Client: The target is a nucleotidyltransferase domain-containing protein from Catalinimonas.

Target sequence: MKIHNNIPQQVKEAVLALDSEAEVVLFGSQARGDSHEESDWDFLIISDKLAQKEEKRRLRSVLLDMELQDEVIISQIVMTPNEWKRSTGMPLYEEITNEGQWV

Starting minibinder: MKSERELFEESLEEDAPDGVDPRAYRLTIREMGEALSEYKRRRGREVDPERDARFLRRLARRYADEIDEIAEDLEEKVRRNQ

Predicted complex (target, then binder):
């Protein structure tokens, strides 16, 4: 079976394998469509489970392997659902609600 | 004569964050570079030393705060494989 080269789909699959209830949002230049070849892939991950220290470590390990395989930089922010709700009014919240792509 | 890869690896010691052993930092990033080269070989991709070095430096900077955890993972793998 061939591995997909679609970074958002691959990140979603990796995240959901660790927490099936997680939500994954692409934001930043890749979501806006103004990225360049070396632009990061910016993701917000909303998950109670993956916000825990040991689960964050597992997520980082999976994403590092993906970064090395596809030669991309993946930047992730992990928030609990409550942290996301409380971010209302902050610049990141506005960027994601205006330009984010829910994967 | 030093290769581009050897020059890159030496420069990583200067980038190691305070409180992180520069040798452990360099060896961990070397392992990342070996993995990158292996994935390229499996996919039939050519090594591009300048681009690869830029990529690995960016990756190293993002993982610098986590190098102790990465080093612990490496030590555990060695123990299990003995």
């Amino acid at each position: 079976m061939k591995i997909h080269n679609n970074i958002p789909q691959q990140v979603k699959e990796a995240v959901l394998a660790l927490d099936s209830e997680a939500e994954v949002v692409l934001f930043g230049s890749q979501a806006r469509g103004d990225s360049h070849e070396e632009s990061d892939w910016d993701f917000l991950i909303i998950s109670d489970k993956l916000a825990q220290k040991e689960e964050k470590r597992r997520l980082r390990s999976v994403l590092l392997d993906m970064e090395l395989q596809d030669e991309v930089i993946i930047s992730q922010i992990v928030m609990t659902p409550n942290e996301w709700k409380r971010s209302t009014g902050m610049p990141l919240y506005e960027e994601i609600t205006n330009e984010g792509q829910w994967v | 004569m030093k290769s581009e890869r050897e020059l890159f690896e030496e420069s990583l010691e200067e980038d190691a964050p305070d409180g992180v052993d520069p040798r452990a930092y360099r060896l961990t990033i070397r392992e990342m570079g070996e993995a990158l080269s292996e994935y390229k070989r499996r996919r039939g991709r050519e090594v591009d030393p300048e681009r690869d070095a830029r990529f690995l430096r960016r990756l190293a900077r993002r993982y610098a705060d986590e190098i102790d955890e990465i080093a612990e993972d490496l030590e555990e793998k060695v123990r299990r494989n003995q």

Consultant: All structures and binding effects here are computed estimates, and none has been tested by experiment.

Client: What does R58->K/E66->A do to the starting binder?

Consultant: It gives a predicted loss, so the starting design remains the reference. Binder R58 pairs with target D40 and hydrogen bonds to the backbone of E38; lysine instead reaches the E38 side chain and the E71 backbone. Alanine in the binder's loop gives up E66's salt bridge to target R60. The binder also sits differently, and either edit could be responsible.

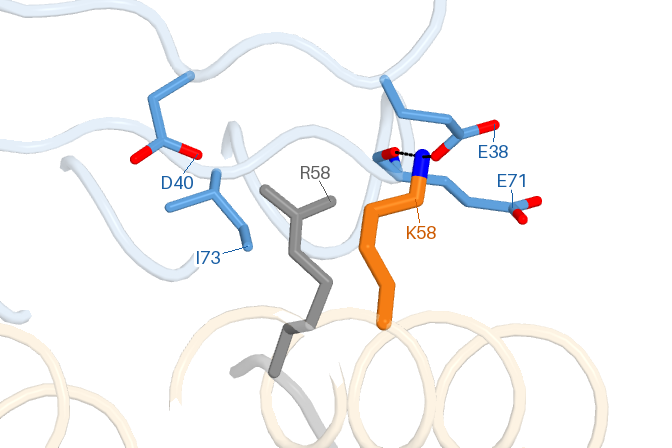
R58->K near target E38, D40, E71 and I73, with the old side chain gray, the new one orange and target residues blue. In every panel, a dashed line is a polar contact in that particular model; only those that persist from model to model count as bonds in the text.

Client: How about K40->R/R62->F?

Consultant: A loss is predicted. Binder K40, in helix 2, forms a salt bridge with target E71, which arginine only grazes. Binder R62, in helix 3, pairs with target D40 and hydrogen bonds to S75 and the I74 backbone. Phenylalanine can supply none of those polar bonds and merely brushes S75.

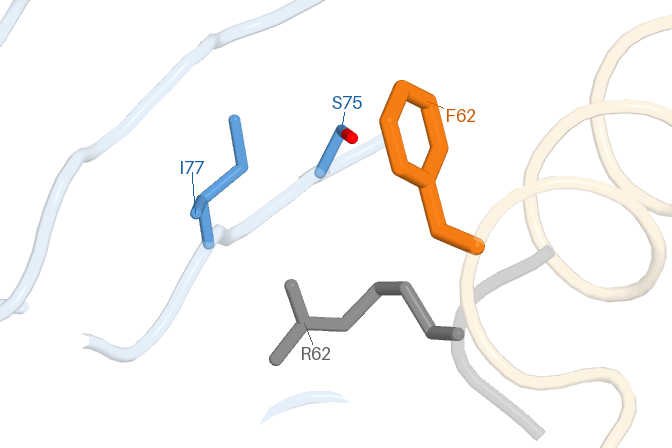
R62->F near target S75 and I77, with the old binder overlaid on the new pose.

Client: And S37->V?

Consultant: That brings a predicted gain and becomes the reference. Neither serine nor valine at this helix 2 position steadily touches the target, and elsewhere binder R51 even loses its salt bridge to target E71. The contacts don't explain the improvement.

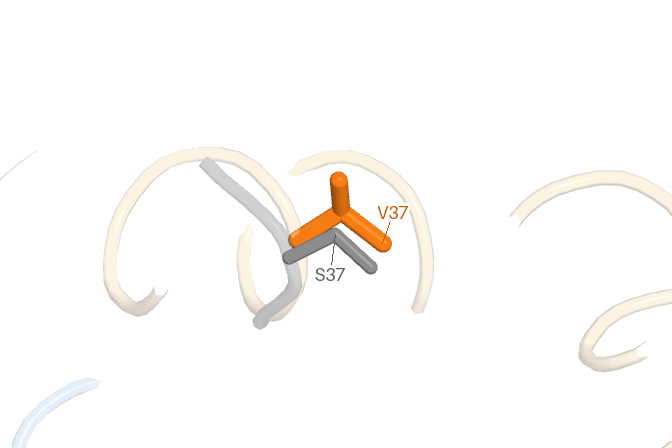
S37->V, with no target residue close enough to draw.

Client: What happens with R62->K/A71->L?

Consultant: The prediction is a gain, and both edits join V37 in the reference. Lysine trades the arginine's salt bridge to target D40 for one to E67, keeps the hydrogen bond to the I74 backbone and adds one to Q76. Binder position 71, in helix 4, makes no steady contact before or after. The new pairing may suit the site, though leucine could also help by stabilizing the helix.

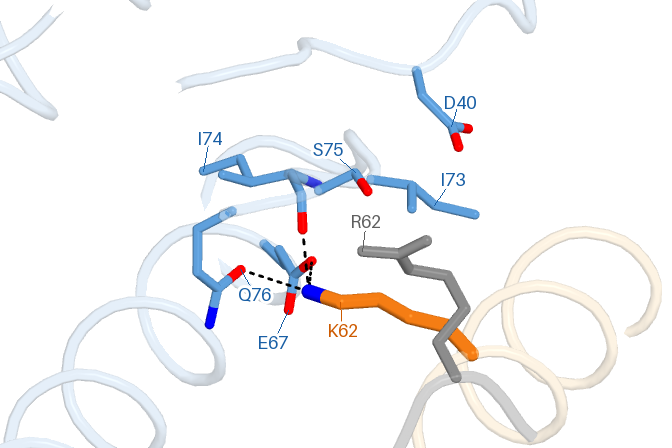
R62->K among target D40, E67, I73, I74, S75 and Q76.

Client: What about R58->L/Y63->V?

Consultant: This mutant shows a predicted loss and is set aside. Leucine drops binder R58's bonds to target E38 and D40 and scarcely reaches I73. Binder Y63 lies against target R60, L64 and E67 and hydrogen bonds to E67, whereas the smaller valine retains only R60. Both edits thin out helix 3's contacts, so their shares are unclear.

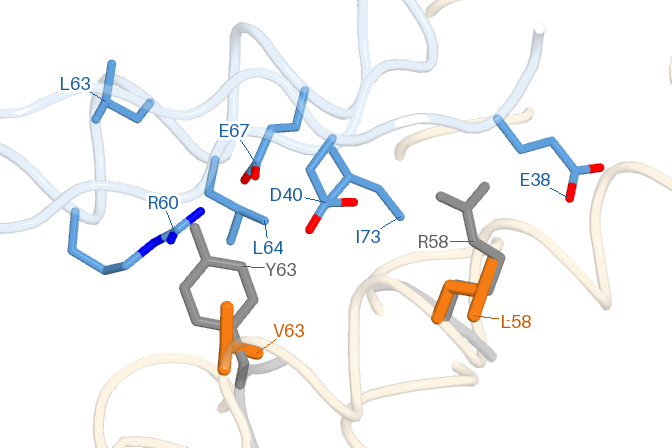
R58->L/Y63->V with target E38, D40, R60, L63, L64, E67 and I73.

Client: How does K77->M/V78->A fare?

Consultant: It yields a predicted gain, and the reference takes on both edits. Neither original helix 4 residue has a steady partner on the target. Methionine now rests against target D65, while alanine stays out of contact. That added packing is a plausible cause, but the edits aren't separated.

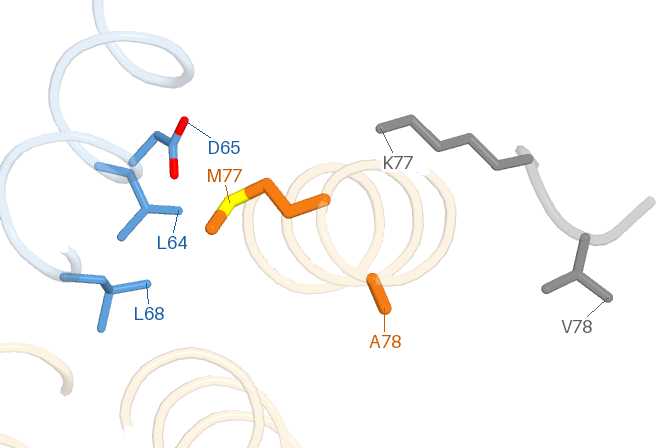
K77->M/V78->A near target L64, D65 and L68, with the old binder overlaid on the new pose.

Client: What comes of R43->Y/L74->I?

Consultant: A large predicted loss, with no reliable placement of the binder. In the reference, binder R43 pairs with target D70 and hydrogen bonds to the Q69 backbone, while binder L74 leans on target L64. Tyrosine removes the charge and isoleucine branches closer to the backbone; either might upset the fit.

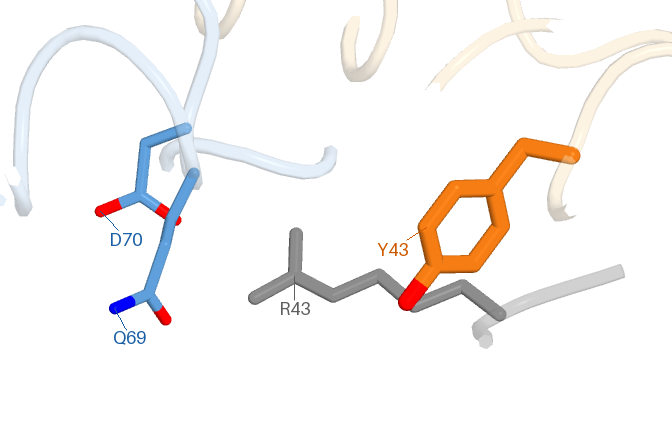
R43->Y near target Q69 and D70, with the mutant overlaid on the reference pose.

Client: And L59->H/D73->E?

Consultant: The predicted loss is large, and the binding position becomes uncertain. Binder L59, in helix 3, nestles against target L64, E67 and L68, a largely greasy patch that probably suits polar histidine poorly. Binder D73 pairs with target R57; glutamate keeps the charge but changes the reach.

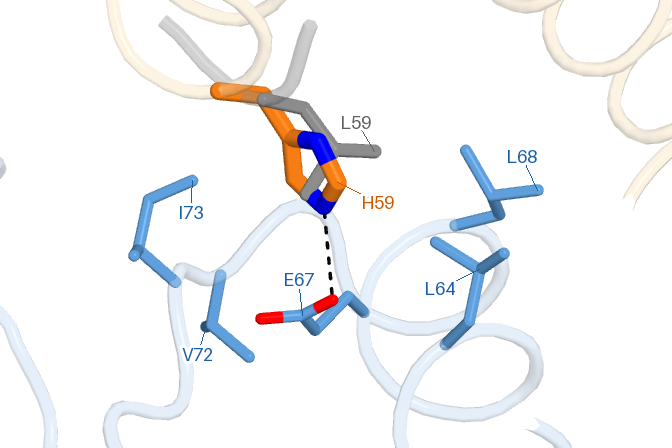
L59->H with target L64, E67, L68, V72 and I73.

Client: What does K40->R/R58->Q do?

Consultant: It causes a large predicted loss. The reference has salt bridges from binder K40 to target E71 and from binder R58 to target D40. Arginine reshapes one charged group and glutamine removes the other, but the mutant's pose is too doubtful to say which contacts survive.

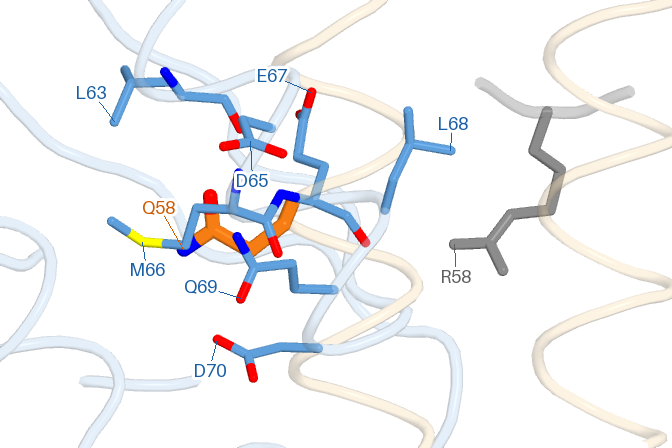
R58->Q with target L63, D65, M66, E67, L68, Q69 and D70, the mutant overlaid on the reference pose.

Client: How about L59->R/I70->S?

Consultant: Again the predicted loss is large, with no dependable pose. Binder L59 and I70 both cover target L64, and I70, in helix 4, also meets R60. Replacing them with a charged side chain and a small polar one probably strips the hydrophobic cover from that leucine.

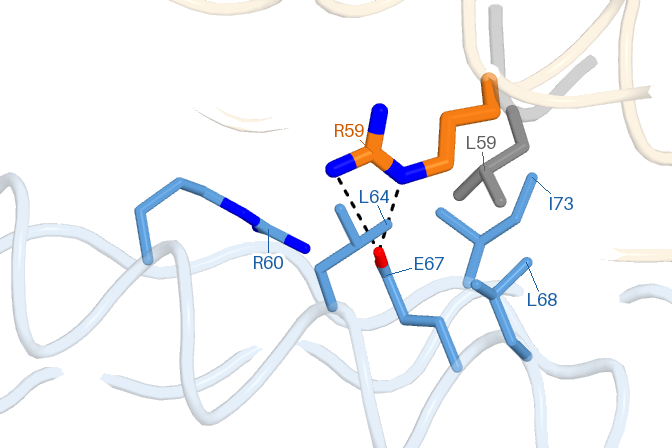
L59->R with target R60, L64, E67, L68 and I73.

Client: And Y39->E/F55->K?

Consultant: Expect a large loss. Binder Y39, in helix 2, hydrogen bonds to target D65 and lies on L68 and Q69; glutamate keeps only Q69 and brings negative charge to an acidic area. Binder F55, in helix 3, covers target E71, V72 and I73; lysine bonds to the E71 backbone but lets go of V72. Binder L36 and L59 lose some packing too, suggesting that the rings help seat their neighbors.

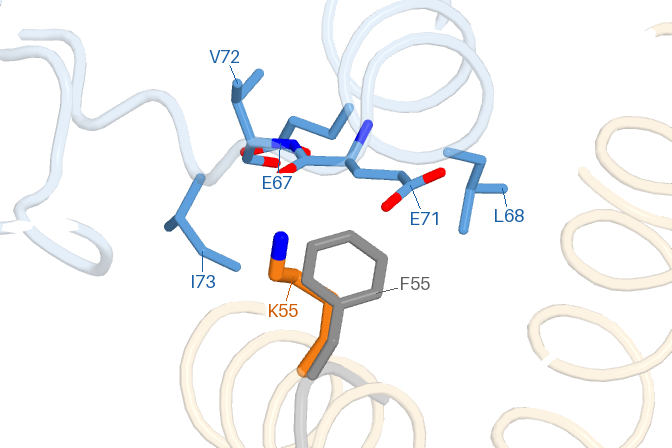
F55->K with target E67, L68, E71, V72 and I73.

Client: What about A35->N/F55->Y?

Consultant: Predicted binding is about unchanged, so the reference stands. Tyrosine preserves the phenylalanine's packing and adds hydrogen bonds to the backbone of target E67 and V72. Binder position 35 only skims target L68 either way, and binder D73 loses its pairing with target R57. Extra hydrogen bonds need not mean a net benefit.

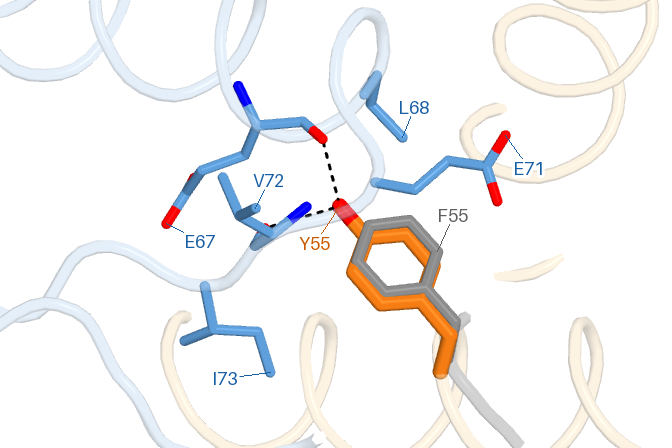
F55->Y with target E67, L68, E71, V72 and I73.

Client: What does E66->I do by itself?

Consultant: It produces a large predicted loss. Binder E66, in the loop between helices 3 and 4, forms a salt bridge with target R60, while isoleucine finds no steady partner. This single edit suggests that the acid matters, consistent with the earlier mutant carrying alanine there.

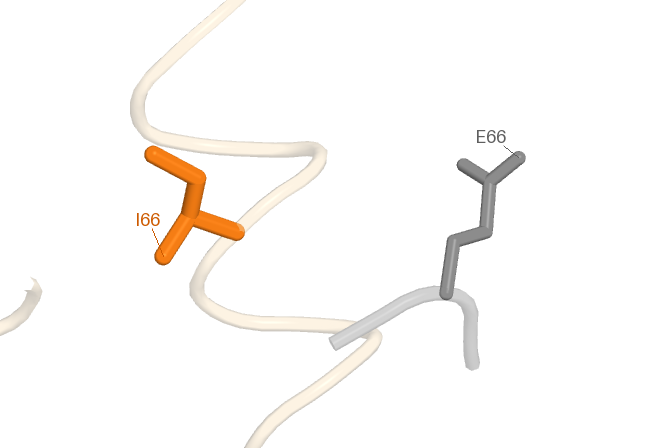
E66->I, with the old binder overlaid on the new pose and no target residue close enough to draw.

Client: And E66->I/R80->Y?

Consultant: That is also a large predicted loss, now without a trustworthy pose. Binder R80, in helix 4, has no steady target contact in the reference. Tyrosine there fails to make up for isoleucine, which cannot pair with target R60.

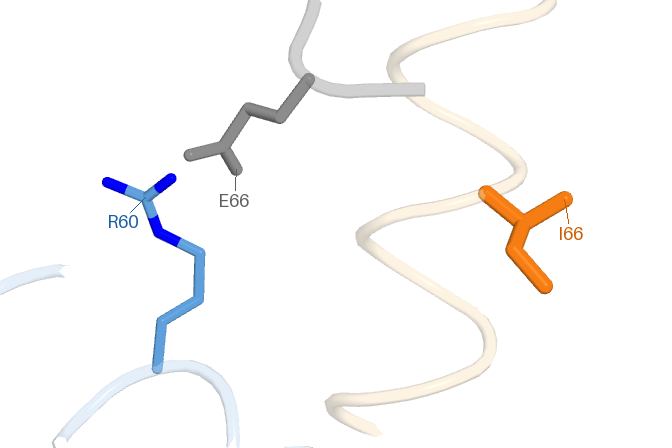
E66->I near target R60, with the mutant overlaid on the reference pose.

Client: How does K40->R fare alone?

Consultant: The models predict a large loss. Arginine keeps the charge but not the lysine's salt bridge to target E71. Binder R43 also releases the target's Q69 backbone, and binder E69 and E72 lose contact with target R57. The bulkier tip may disturb how the whole binder sits.

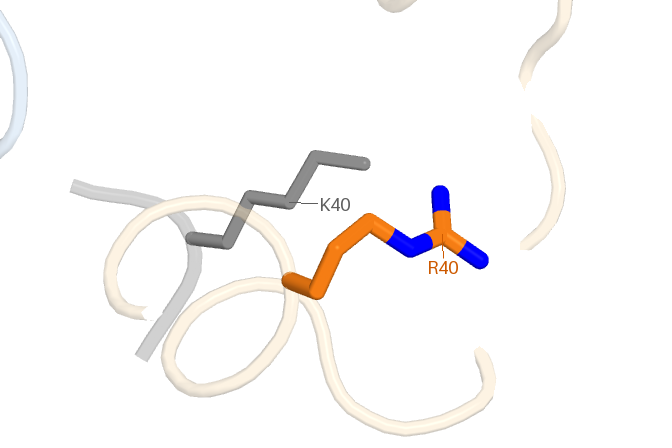
K40->R, with the old binder overlaid on the new pose and no target residue close enough to draw.

Client: What about K40->R/Y63->F?

Consultant: This too comes out as a large predicted loss. Here binder R40 does pair with target E71, so a missing bridge can't explain every result with arginine. Phenylalanine keeps binder Y63's packing on target R60 and L64 but loses both packing and hydrogen bonding with E67. Since K40->R is costly alone, the hydroxyl's value stays uncertain.

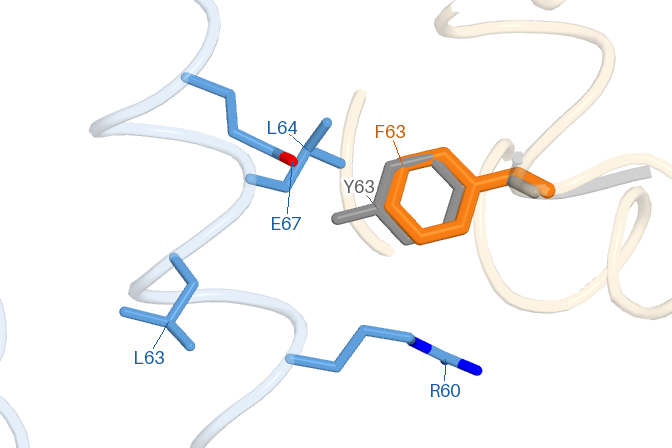
Y63->F with target R60, L63, L64 and E67.

Client: And L74->A?

Consultant: A large loss is predicted. Alanine is too short to reach target L64 as the binder's leucine does, and nearby binder M77 comes away from target D65. Binder M32 picks up contact with L64, apparently without compensating. Leucine's bulk seems to hold this part of helix 4 against the target.

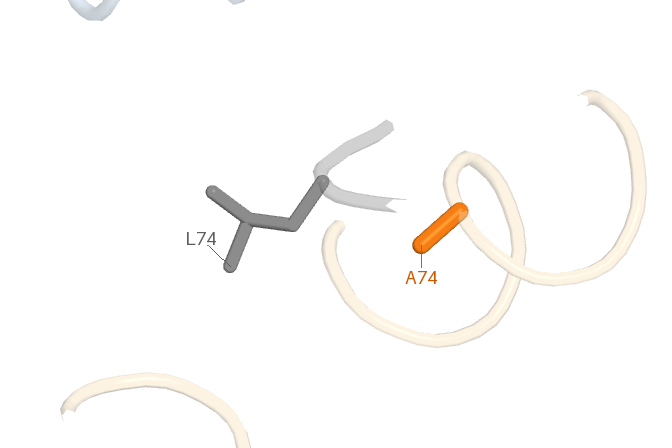
L74->A, with the old binder overlaid on the new pose and no target residue close enough to draw.

Client: What happens with F55->P/L74->F?

Consultant: The result is a large predicted loss and no credible pose. Proline removes the ring covering target E71, V72 and I73 and probably distorts the binder's helix 3. Phenylalanine may crowd target L64 where leucine fits, but its effect can't be singled out.

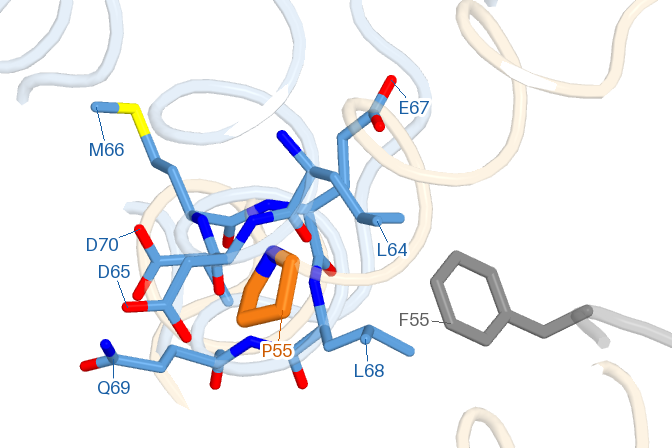
F55->P with target L64, D65, M66, E67, L68, Q69 and D70, the mutant overlaid on the reference pose.

Client: How about R58->Q/E69->A?

Consultant: The prediction is essentially level, and the reference is kept. Glutamine still touches target I73 but gives up E38 and D40. Alanine loses binder E69's salt bridge to target R60 and its packing on R57. These contacts appear dispensable, at least together, which points to K40->R as the likelier problem in K40->R/R58->Q.

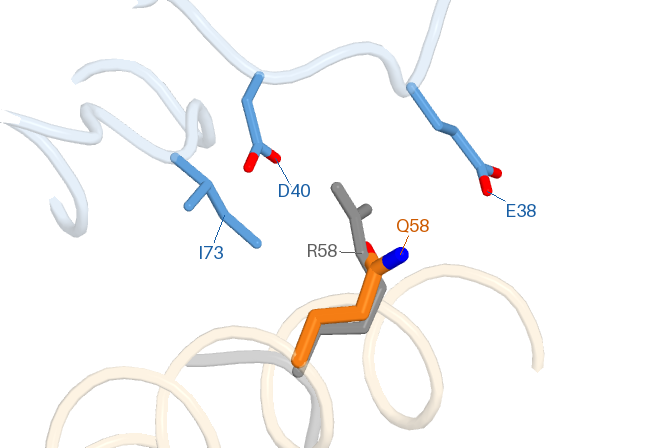
R58->Q with target E38, D40 and I73.

Client: Which design comes out best?

Consultant: The reference carrying S37->V/R62->K/A71->L/K77->M/V78->A, with a large predicted gain over the start and a confidently modeled interface.

Final sequence: MKSERELFEESLEEDAPDGVDPRAYRLTIREMGEALVEYKRRRGREVDPERDARFLRRLARKYADEIDEILEDLEEMARRNQ

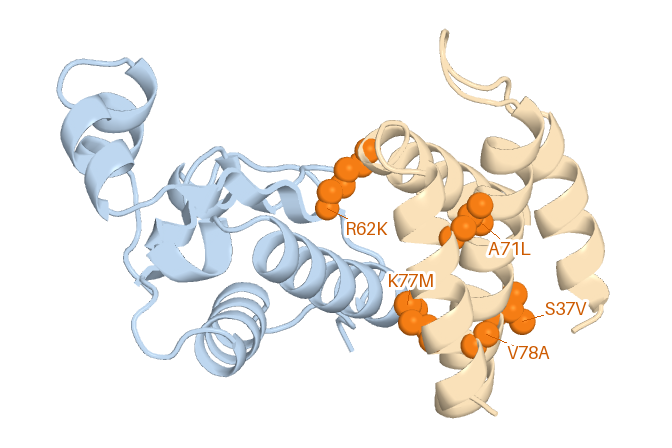
The final complex, with the target pale blue, the binder pale orange and side chains that differ from the start as orange spheres.

Client: What does this target want from a binder?

Consultant: The predictions favor hydrophobic cover for target L64 and L68, supplied by binder L59, Y63, I70 and L74, with Y39 alongside. They favor an aromatic ring at binder position 55 over target E71, V72 and I73, where phenylalanine and tyrosine both appear acceptable.

Around that core, they favor matched charges: binder K40 against target E71 and binder E66 against target R60. Binder R43 against target D70, K62 against E67 and M77 packed on D65 also belong to the best design, though they change only in paired edits. Binder R58 and E69 look more negotiable.

The edits to avoid are those that shrink L74, remove the acid at 66 or swap K40 for arginine, and probably those that put polar side chains or proline into the packed core.